# Fitting a nanobody to a lysine-flanked, tryptophan-bearing surface: a worked example

The most distinctive residue of this site is a tryptophan, held in a strand near the end of the target chain, with its broad aromatic face available to a binder. Around it lie greasy strand residues, a helix carrying two neighboring lysines, and loops with several acids. A good partner must therefore satisfy oil and charge side by side.

The target is an iron-sulfur cluster assembly accessory protein from Armatimonadota, a member of a family that helps cells build iron-sulfur clusters. The binder is a nanobody, a single antibody domain that makes its contacts through three loops, CDR1 to CDR3. All structures and outcomes here are computed predictions; nothing was measured in an assay.

Target sequence: MSEMTLDRNIETTPSIVTLTPAAISQVRYLLQKKGNPALGLRLGVKGGGCSGLSYVMNLEENPTEKDHTYEVEGVRVFVDKKSATFLEGVTLDYSTRNLLEGGWVWSNPNAARGCGCGTSFTPK

Starting binder sequence: QVQLVESGGGLVRTGGSLRLSCAASGSLSSFYLVKWYRQAPGLQREWIATIGSRGLTDYASSVEGRFTGSRENEETVYLYLNNLEPEDTAVYYCEVYDLIYDRSYWGQGTQVTVSS

In silico complex, binder last:
Amino acid sequence: MSEMTLDRNIETTPSIVTLTPAAISQVRYLLQKKGNPALGLRLGVKGGGCSGLSYVMNLEENPTEKDHTYEVEGVRVFVDKKSATFLEGVTLDYSTRNLLEGGWVWSNPNAARGCGCGTSFTPK
Amino acid sequence: QVQLVESGGGLVRTGGSLRLSCAASGSLSSFYLVKWYRQAPGLQREWIATIGSRGLTDYASSVEGRFTGSRENEETVYLYLNNLEPEDTAVYYCEVYDLIYDRSYWGQGTQVTVSS
């Protein structure tokens, strides 16, 4: 019972950001490497960056009441409700063939424009 | 790139107290799990505390009950060192992990010296 909000009858949100199998594998690898597989993946957006909004990726212990939470193959994903409006339909991939931004690749059909680095976007 | 700066070290008598801080500049996407380590001369670096994103903490047995970690905000954490003993003399470091690049960032360290 480590999570204060997820006991019973908790509504689970469908995936907001789709994680490819490669992204899932990389997150699971990093969680095992850091020795804390109980951590979840924070995905969000913040103001700034070359195109107006920047993607956020982090490891966090617990969601808050302001988060949507879902799980994919044992990886808990936290997306705050404000960020979710910008991230629905986004795919997060991981590729060792492109090491820009650590190999993480964002595919955002809702972006009017992305930056050349792939870490920021202009919303529609 | 993240830069970490530890501060708050100094000379203190046995039984005294200090407050160390670890502050980040630059991108803050990874400033959620902050680990504290210390290294006495001639010894290996020792993990002593972990401070999570919501201020949840875990401690090495050697400091549990005497050291207390807290998070001030998304850019700053503190480590309160109480009931200090000469054996606590060391350089104290903070470390933050950057998930995107699978890389740790370290501060320069802050010296704590506990006199008899």

Both chains are numbered sequentially from their first residue, so the nanobody numbers do not follow an antibody scheme.

The tryptophan is target W104. In the starting model, binder I100 in CDR3 rested against it, along with target M57 and E101. Binder L99 lay beside it on target L30, M57, N58 and L59, and binder Y97 covered the target lysine K34. Binder D102 paired with target K33 in a salt bridge, while binder Y101 hydrogen-bonded to target E101. From CDR1, binder Y32 covered target N58, L59 and E60, but binder K35 sat close to K34, positive beside positive. In CDR2, binder R54 leaned on target T64.

## S53R

The first candidate carried S53R in CDR2, and it underperformed the starting design in silico. S53 had only grazed target E60 and E61. With arginine there, the model gave no reliable placement of the side chain against the target. Opposite charges might have been expected to attract, but the contacts do not explain why this candidate fared worse. The starting design remained the running best.

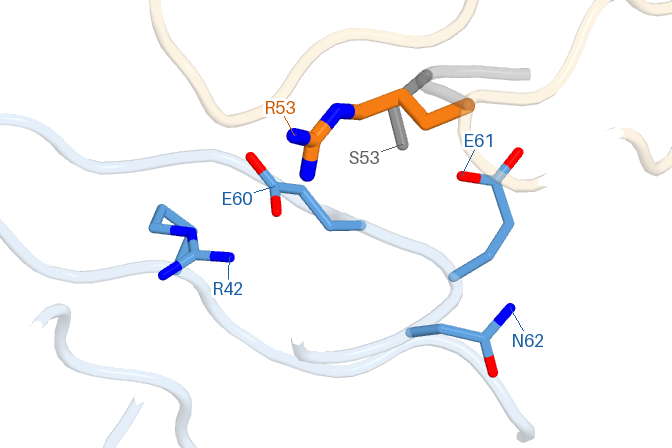
S53R in close-up, laid onto the earlier design's pose, with the old side chain in gray, the new one in orange and target residues R42, E60, E61 and N62 in blue. In every panel, a dashed line is a polar contact in that particular model; some don't hold up in repeat predictions, and the text doesn't count them.

## S53K

The next candidate placed lysine at the same position, S53K, and it outperformed the starting design in silico. The new lysine held no lasting contact of its own, yet the whole pose shifted. The backbone of binder S30 now hydrogen-bonded to target N58, and the side chains of binder K35 and R54 reached the backbones of target K34 and N62. K35 no longer sat in a like-charge clash with K34, while I100 lost its contact with E101 and its backbone hydrogen bond to W104. The gain may come from this rearrangement, though the contacts do not show how lysine caused it. S53K was carried forward as the running best.

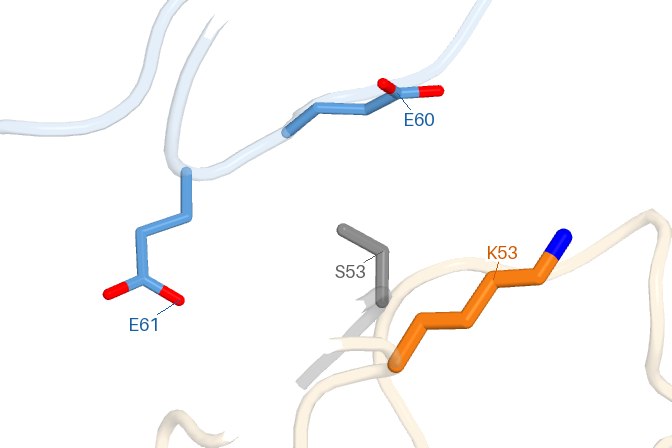
S53K in close-up, with target residues E60 and E61.

## R103V

R103V, in CDR3, was predicted to be strongly deleterious against the running best. R103 had made only slight contact with target L100, and the valine candidate could not be placed with confidence. So small a contact does not account for so large a drop, and the cause remains open. R103 was kept.

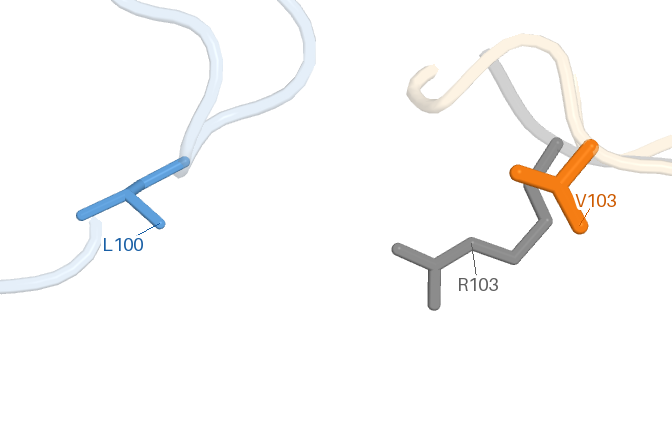
R103V in close-up, with target residue L100.

## Y97A

Y97A, also in CDR3, brought a large predicted loss. In the running best, the Y97 ring lay over target L30 and K34, covering a greasy side chain and a lysine together. Alanine left no dependable position for the residue in the model. A likely reason is size: a single methyl group cannot cover what an aromatic ring covers. The running best was unchanged.

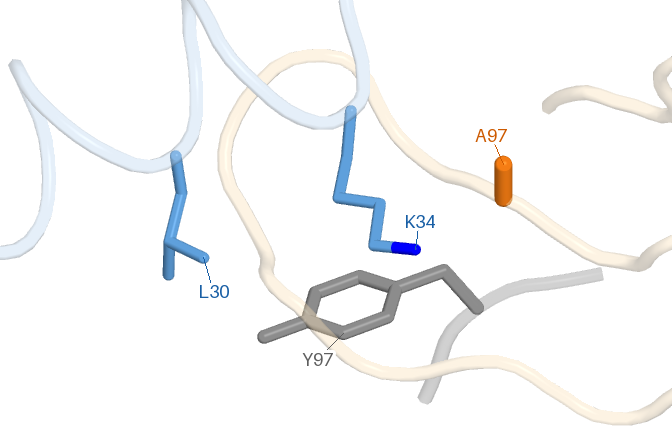
Y97A in close-up, laid onto the earlier design's pose, with target residues L30 and K34.

## Y101R

With Y101R, in CDR3, the modelled interface improved. In the shifted pose, Y101 had been hydrogen-bonded to target T119 and resting against it. Arginine gave that up for light contacts with target E101, G102 and T119, while neighboring I100 gained contact with target W106. A plausible reason is charge, since the edit put a positive side chain near the acidic E101. Y101R joined S53K in the running best.

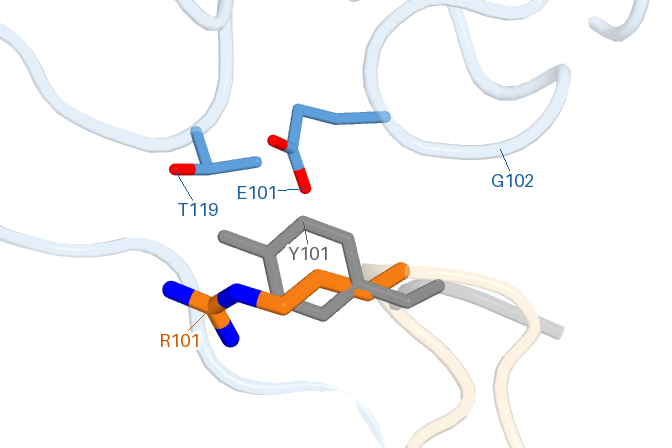
Y101R in close-up, with target residues E101, G102 and T119.

## Y97W

Y97W exchanged one aromatic residue for a larger one, and the candidate underperformed by a wide margin in silico. The tyrosine had covered target L30 and K34; the tryptophan found no trustworthy position there. Aromatic character alone was evidently not enough in the model, and the bulk of the double ring may have been too much for the space. Y97 stayed in the running best.

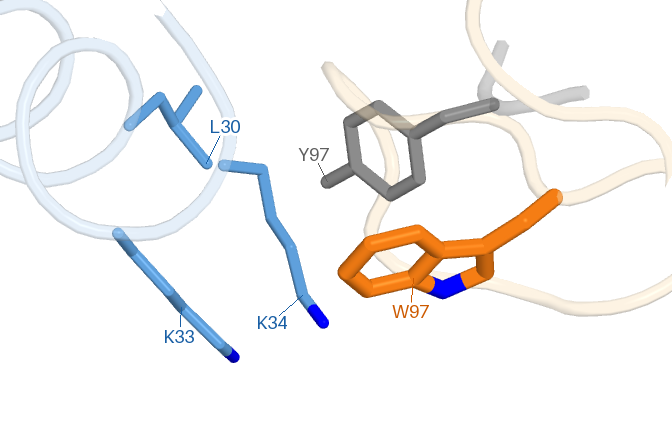
Y97W in close-up, with target residues L30, K33 and K34.

## G55Y

G55Y, in CDR2, was predicted to be strongly deleterious. G55 had done little more than brush target E61, and tyrosine in its place left the model without a convincing arrangement. Since glycine has no side chain, the likeliest difficulty is the sheer size of what was added. The running best kept its glycine.

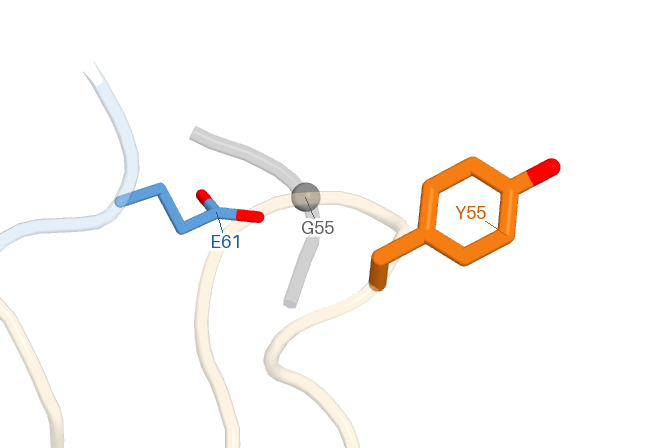
G55Y in close-up, laid onto the earlier design's pose, with target residue E61.

## G55V

A smaller side chain at the same place, G55V, also caused the modelled interface to deteriorate badly. The light touch on target E61 was replaced by an uncertain placement. Valine is much smaller than tyrosine, so the result suggests that even modest bulk is poorly tolerated here. The running best did not change.

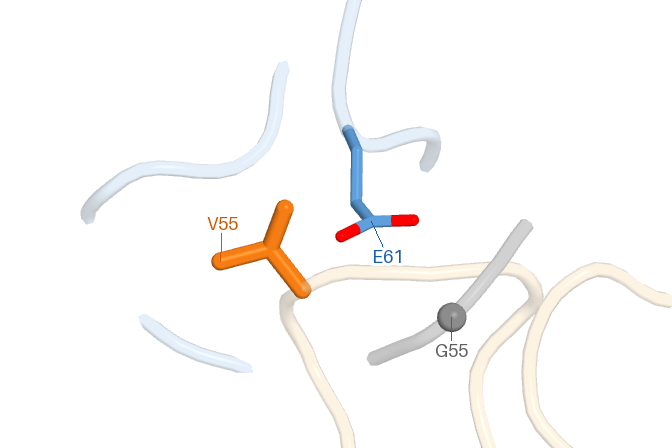
G55V in close-up, laid onto the earlier design's pose, with target residue E61.

## R101A

R101A, which removed the newly added arginine side chain, was predicted to be deleterious, though not drastically so. R101 had lightly contacted target E101, G102 and T119. Alanine still grazed E101 and G102 but lost T119. The probable reason is the missing positive charge beside the acidic E101. R101 was retained.

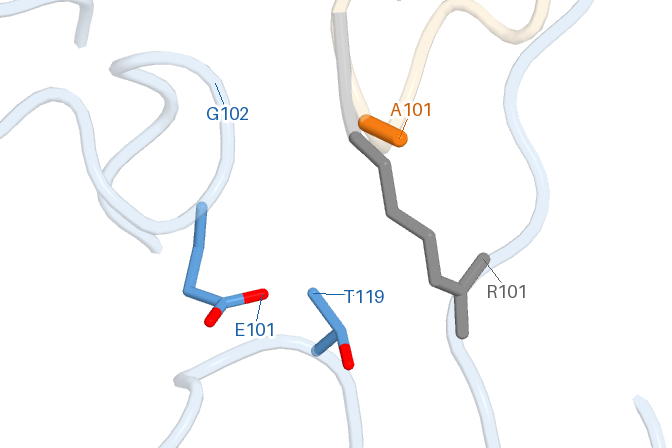
R101A in close-up, with target residues E101, G102 and T119.

## Y32R

Y32R, in CDR1, produced a large predicted loss. Y32 was among the busiest binder residues: its side chain covered target N58, L59, E60 and E61 and hydrogen-bonded to E61, including that residue's backbone, while its own backbone hydrogen-bonded to N58. None of this could be modelled reliably with arginine. Positive charge near two acids did not compensate, perhaps because arginine lacks the aromatic ring that had covered this strand. The running best kept Y32.

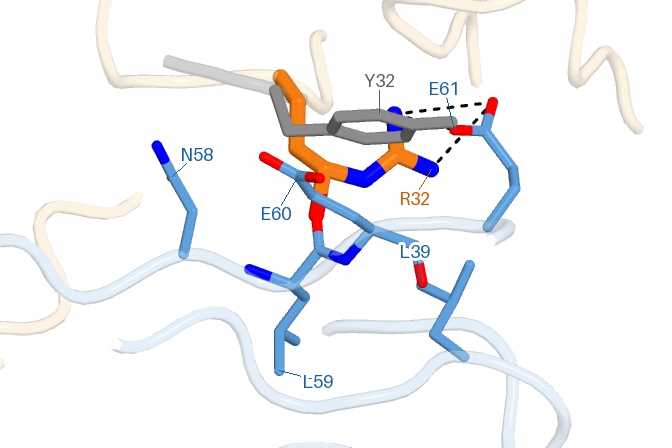
Y32R in close-up, with target residues L39, N58, L59, E60 and E61.

## L99V

The edit L99V, in CDR3, was strongly deleterious by prediction. L99 had nestled against target M57, N58 and L59, and its backbone had hydrogen-bonded to W104. The valine candidate showed no pose that could be trusted. Valine is as greasy in kind as leucine but shorter, so reduced reach into the hydrophobic patch is a reasonable inference. L99 remained.

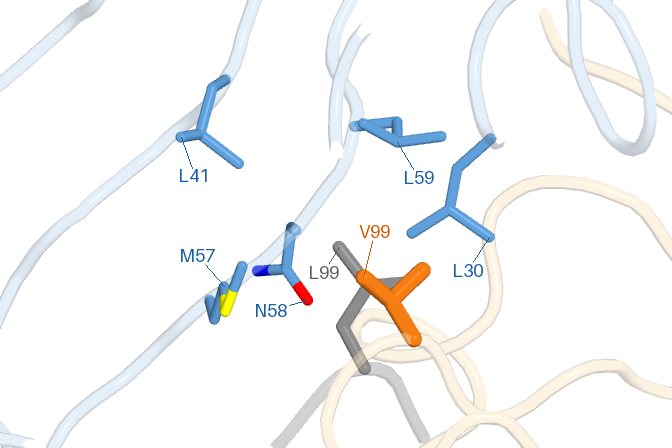
L99V in close-up, with target residues L30, L41, M57, N58 and L59.

## G55L

G55L again underperformed the running best by a large margin in silico. As before, the glycine's faint contact with target E61 gave way to a placement too uncertain to interpret. Leucine is flexible and greasy, but it is still far bulkier than glycine, which fits a shortage of room at this turn of CDR2. The glycine stayed.

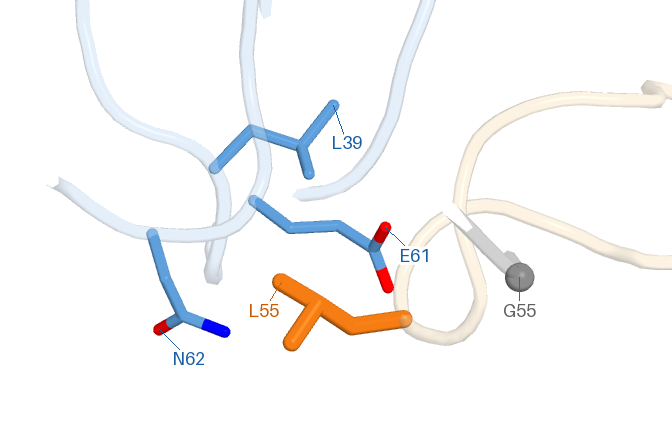
G55L in close-up, laid onto the earlier design's pose, with target residues L39, E61 and N62.

## Y97A with R101 in place

Y97A was tested again, now in a running best that carried R101, and the predicted loss was again large. This time the alanine could be placed, which makes the comparison more informative. Contact with target L30 vanished, only a trace of contact with K34 survived, and binder Y32 lost its hydrogen bond to the backbone of E61. The small side chain probably left the helix surface uncovered. Y97 was retained.

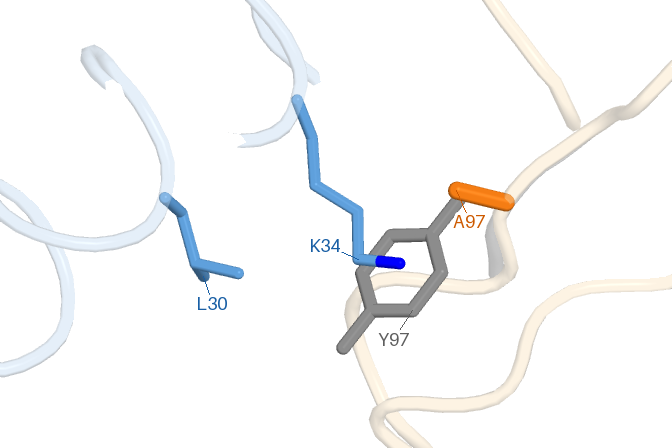
Y97A in close-up, with target residues L30 and K34.

## K53R

K53R exchanged one positive side chain for another, and the modelled interface deteriorated sharply. K53 had held no lasting target contact, and R53 could not be positioned confidently. Because the charge was the same, charge alone cannot explain the difference, and the contacts offer no other reason. K53 stayed in the running best.

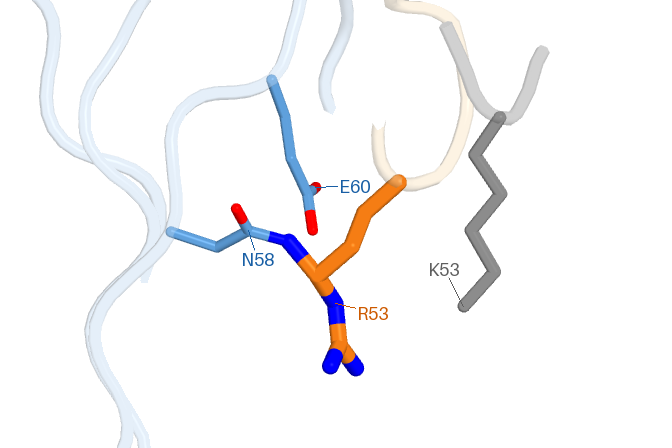
K53R in close-up, with target residues N58 and E60.

## R101Q

R101Q kept a polar side chain but removed its charge, and the candidate was predicted to be moderately deleterious. Glutamine still skimmed target G102 and T119 but no longer touched E101, and neighboring I100 lost its contact with W106. As with alanine, the absence of positive charge near E101 is a likely contributor. R101 was kept.

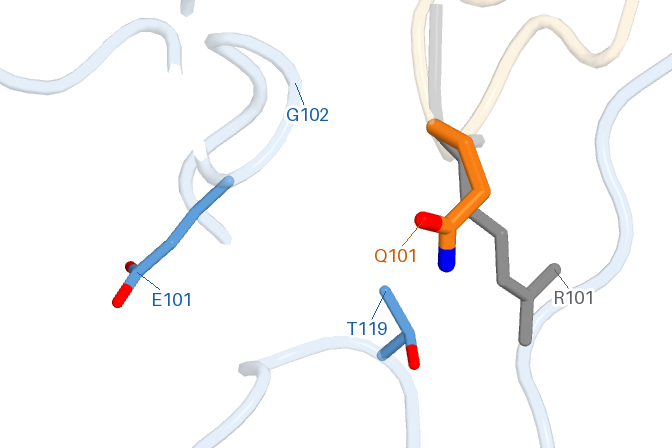
R101Q in close-up, with target residues E101, G102 and T119.

## G55P

G55P was predicted to be strongly deleterious. The slight contact between G55 and target E61 was not replaced by anything the model could place firmly. Proline is compact but still larger than glycine, and it is also rigid; either property could have disturbed the loop. The running best was unchanged.

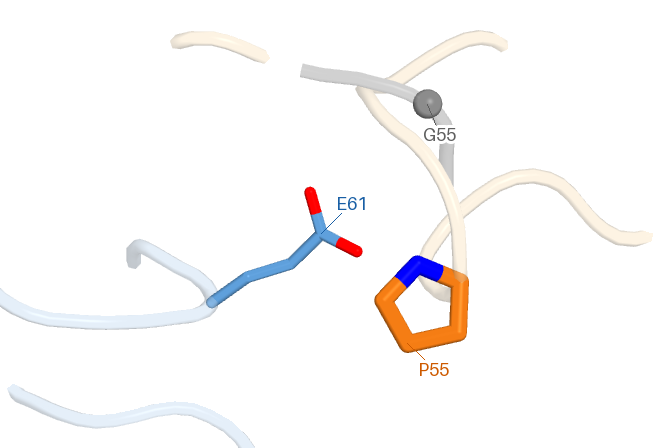
G55P in close-up, laid onto the earlier design's pose, with target residue E61.

## I100V

I100V, at the tip of CDR3, removed a single methylene group, yet the candidate fell far behind the running best in silico. I100 had rested against target Y55, M57, W106 and T119. Valine kept M57 and T119 and touched V56, but lost Y55 and W106. The shorter side chain probably filled the greasy pocket less completely. I100 stayed.

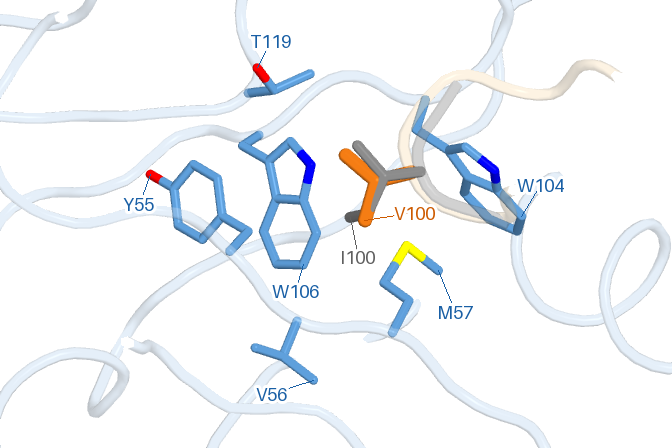
I100V in close-up, with target residues Y55, V56, M57, W104, W106 and T119.

## S30D

S30D, in CDR1, was predicted to be beneficial. S30 had hydrogen-bonded to target K46 through its side chain and to N58 through its backbone. Aspartate kept the backbone bond and turned the contact with K46 into a salt bridge. Binder R101 also settled against E101, and D102 against G102, while I100 lost W106. Pairing a negative side chain with the lysine is the most likely source of the gain. S30D was carried forward.

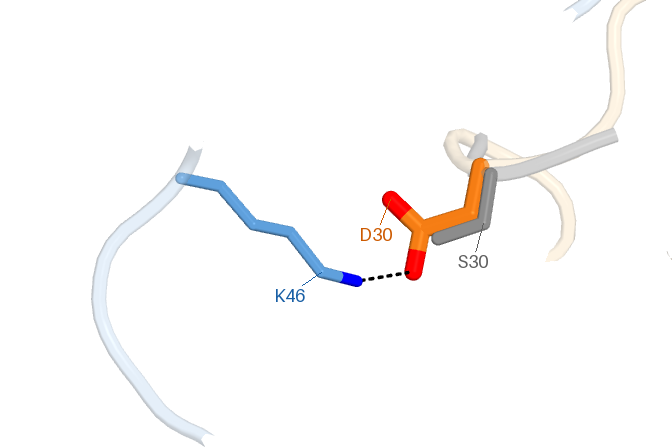
S30D in close-up, with target residue K46.

## The best design

The last running best is the overall best design. It carries S30D + S53K + Y101R, and it is predicted to outperform the starting design by a large margin, with moderate confidence in its modelled interface.

Final binder sequence: QVQLVESGGGLVRTGGSLRLSCAASGSLSDFYLVKWYRQAPGLQREWIATIGKRGLTDYASSVEGRFTGSRENEETVYLYLNNLEPEDTAVYYCEVYDLIRDRSYWGQGTQVTVSS

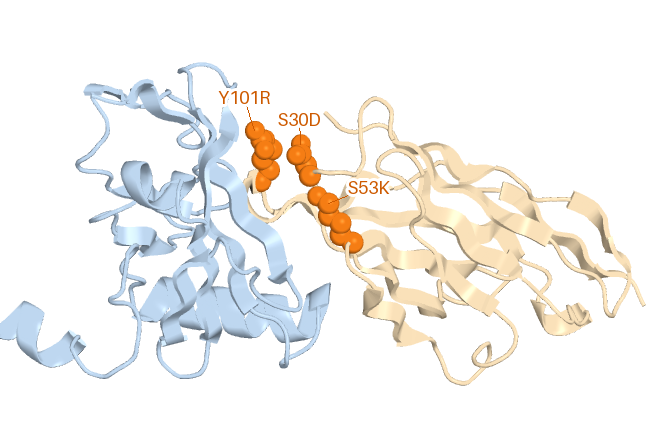
The whole final complex, with the target in pale blue, the binder in pale orange and the side chains that differ from the start as orange spheres.

## What this target wants from a binder

The predictions favor a greasy center with matched charges around it. At the center, binder L99 covers target M57, N58 and L59 while its backbone hydrogen-bonds to W104, and I100 meets Y55, M57 and T119. Both positions favored their full-length aliphatic side chains over valine. Contact with W106 seems less essential, since the best design gave it up.

Two tyrosines frame that center. Y97 lies over target L30 and K34, where alanine was probably too small and tryptophan perhaps too large. Y32 covers the stretch from N58 to E61, and arginine was no substitute.

At the rim, the predictions favor opposite charges. D30 pairs with K46, and R101, which did better than tyrosine, alanine or glutamine, pairs with E101. In the final model, binder E95 also pairs with K34 and R54 with E60, although neither position was varied.

Charge is not a complete guide. Position 53 favored lysine over both serine and arginine, for reasons the contacts do not reveal. R103 was also favored over valine despite touching little.

What to avoid is clearest at G55, where tyrosine, valine, leucine and proline were all strongly disfavored: this turn is best left as glycine. More broadly, the predictions advise against trimming the greasy CDR3 side chains, and against assuming that a residue with few contacts can be changed freely.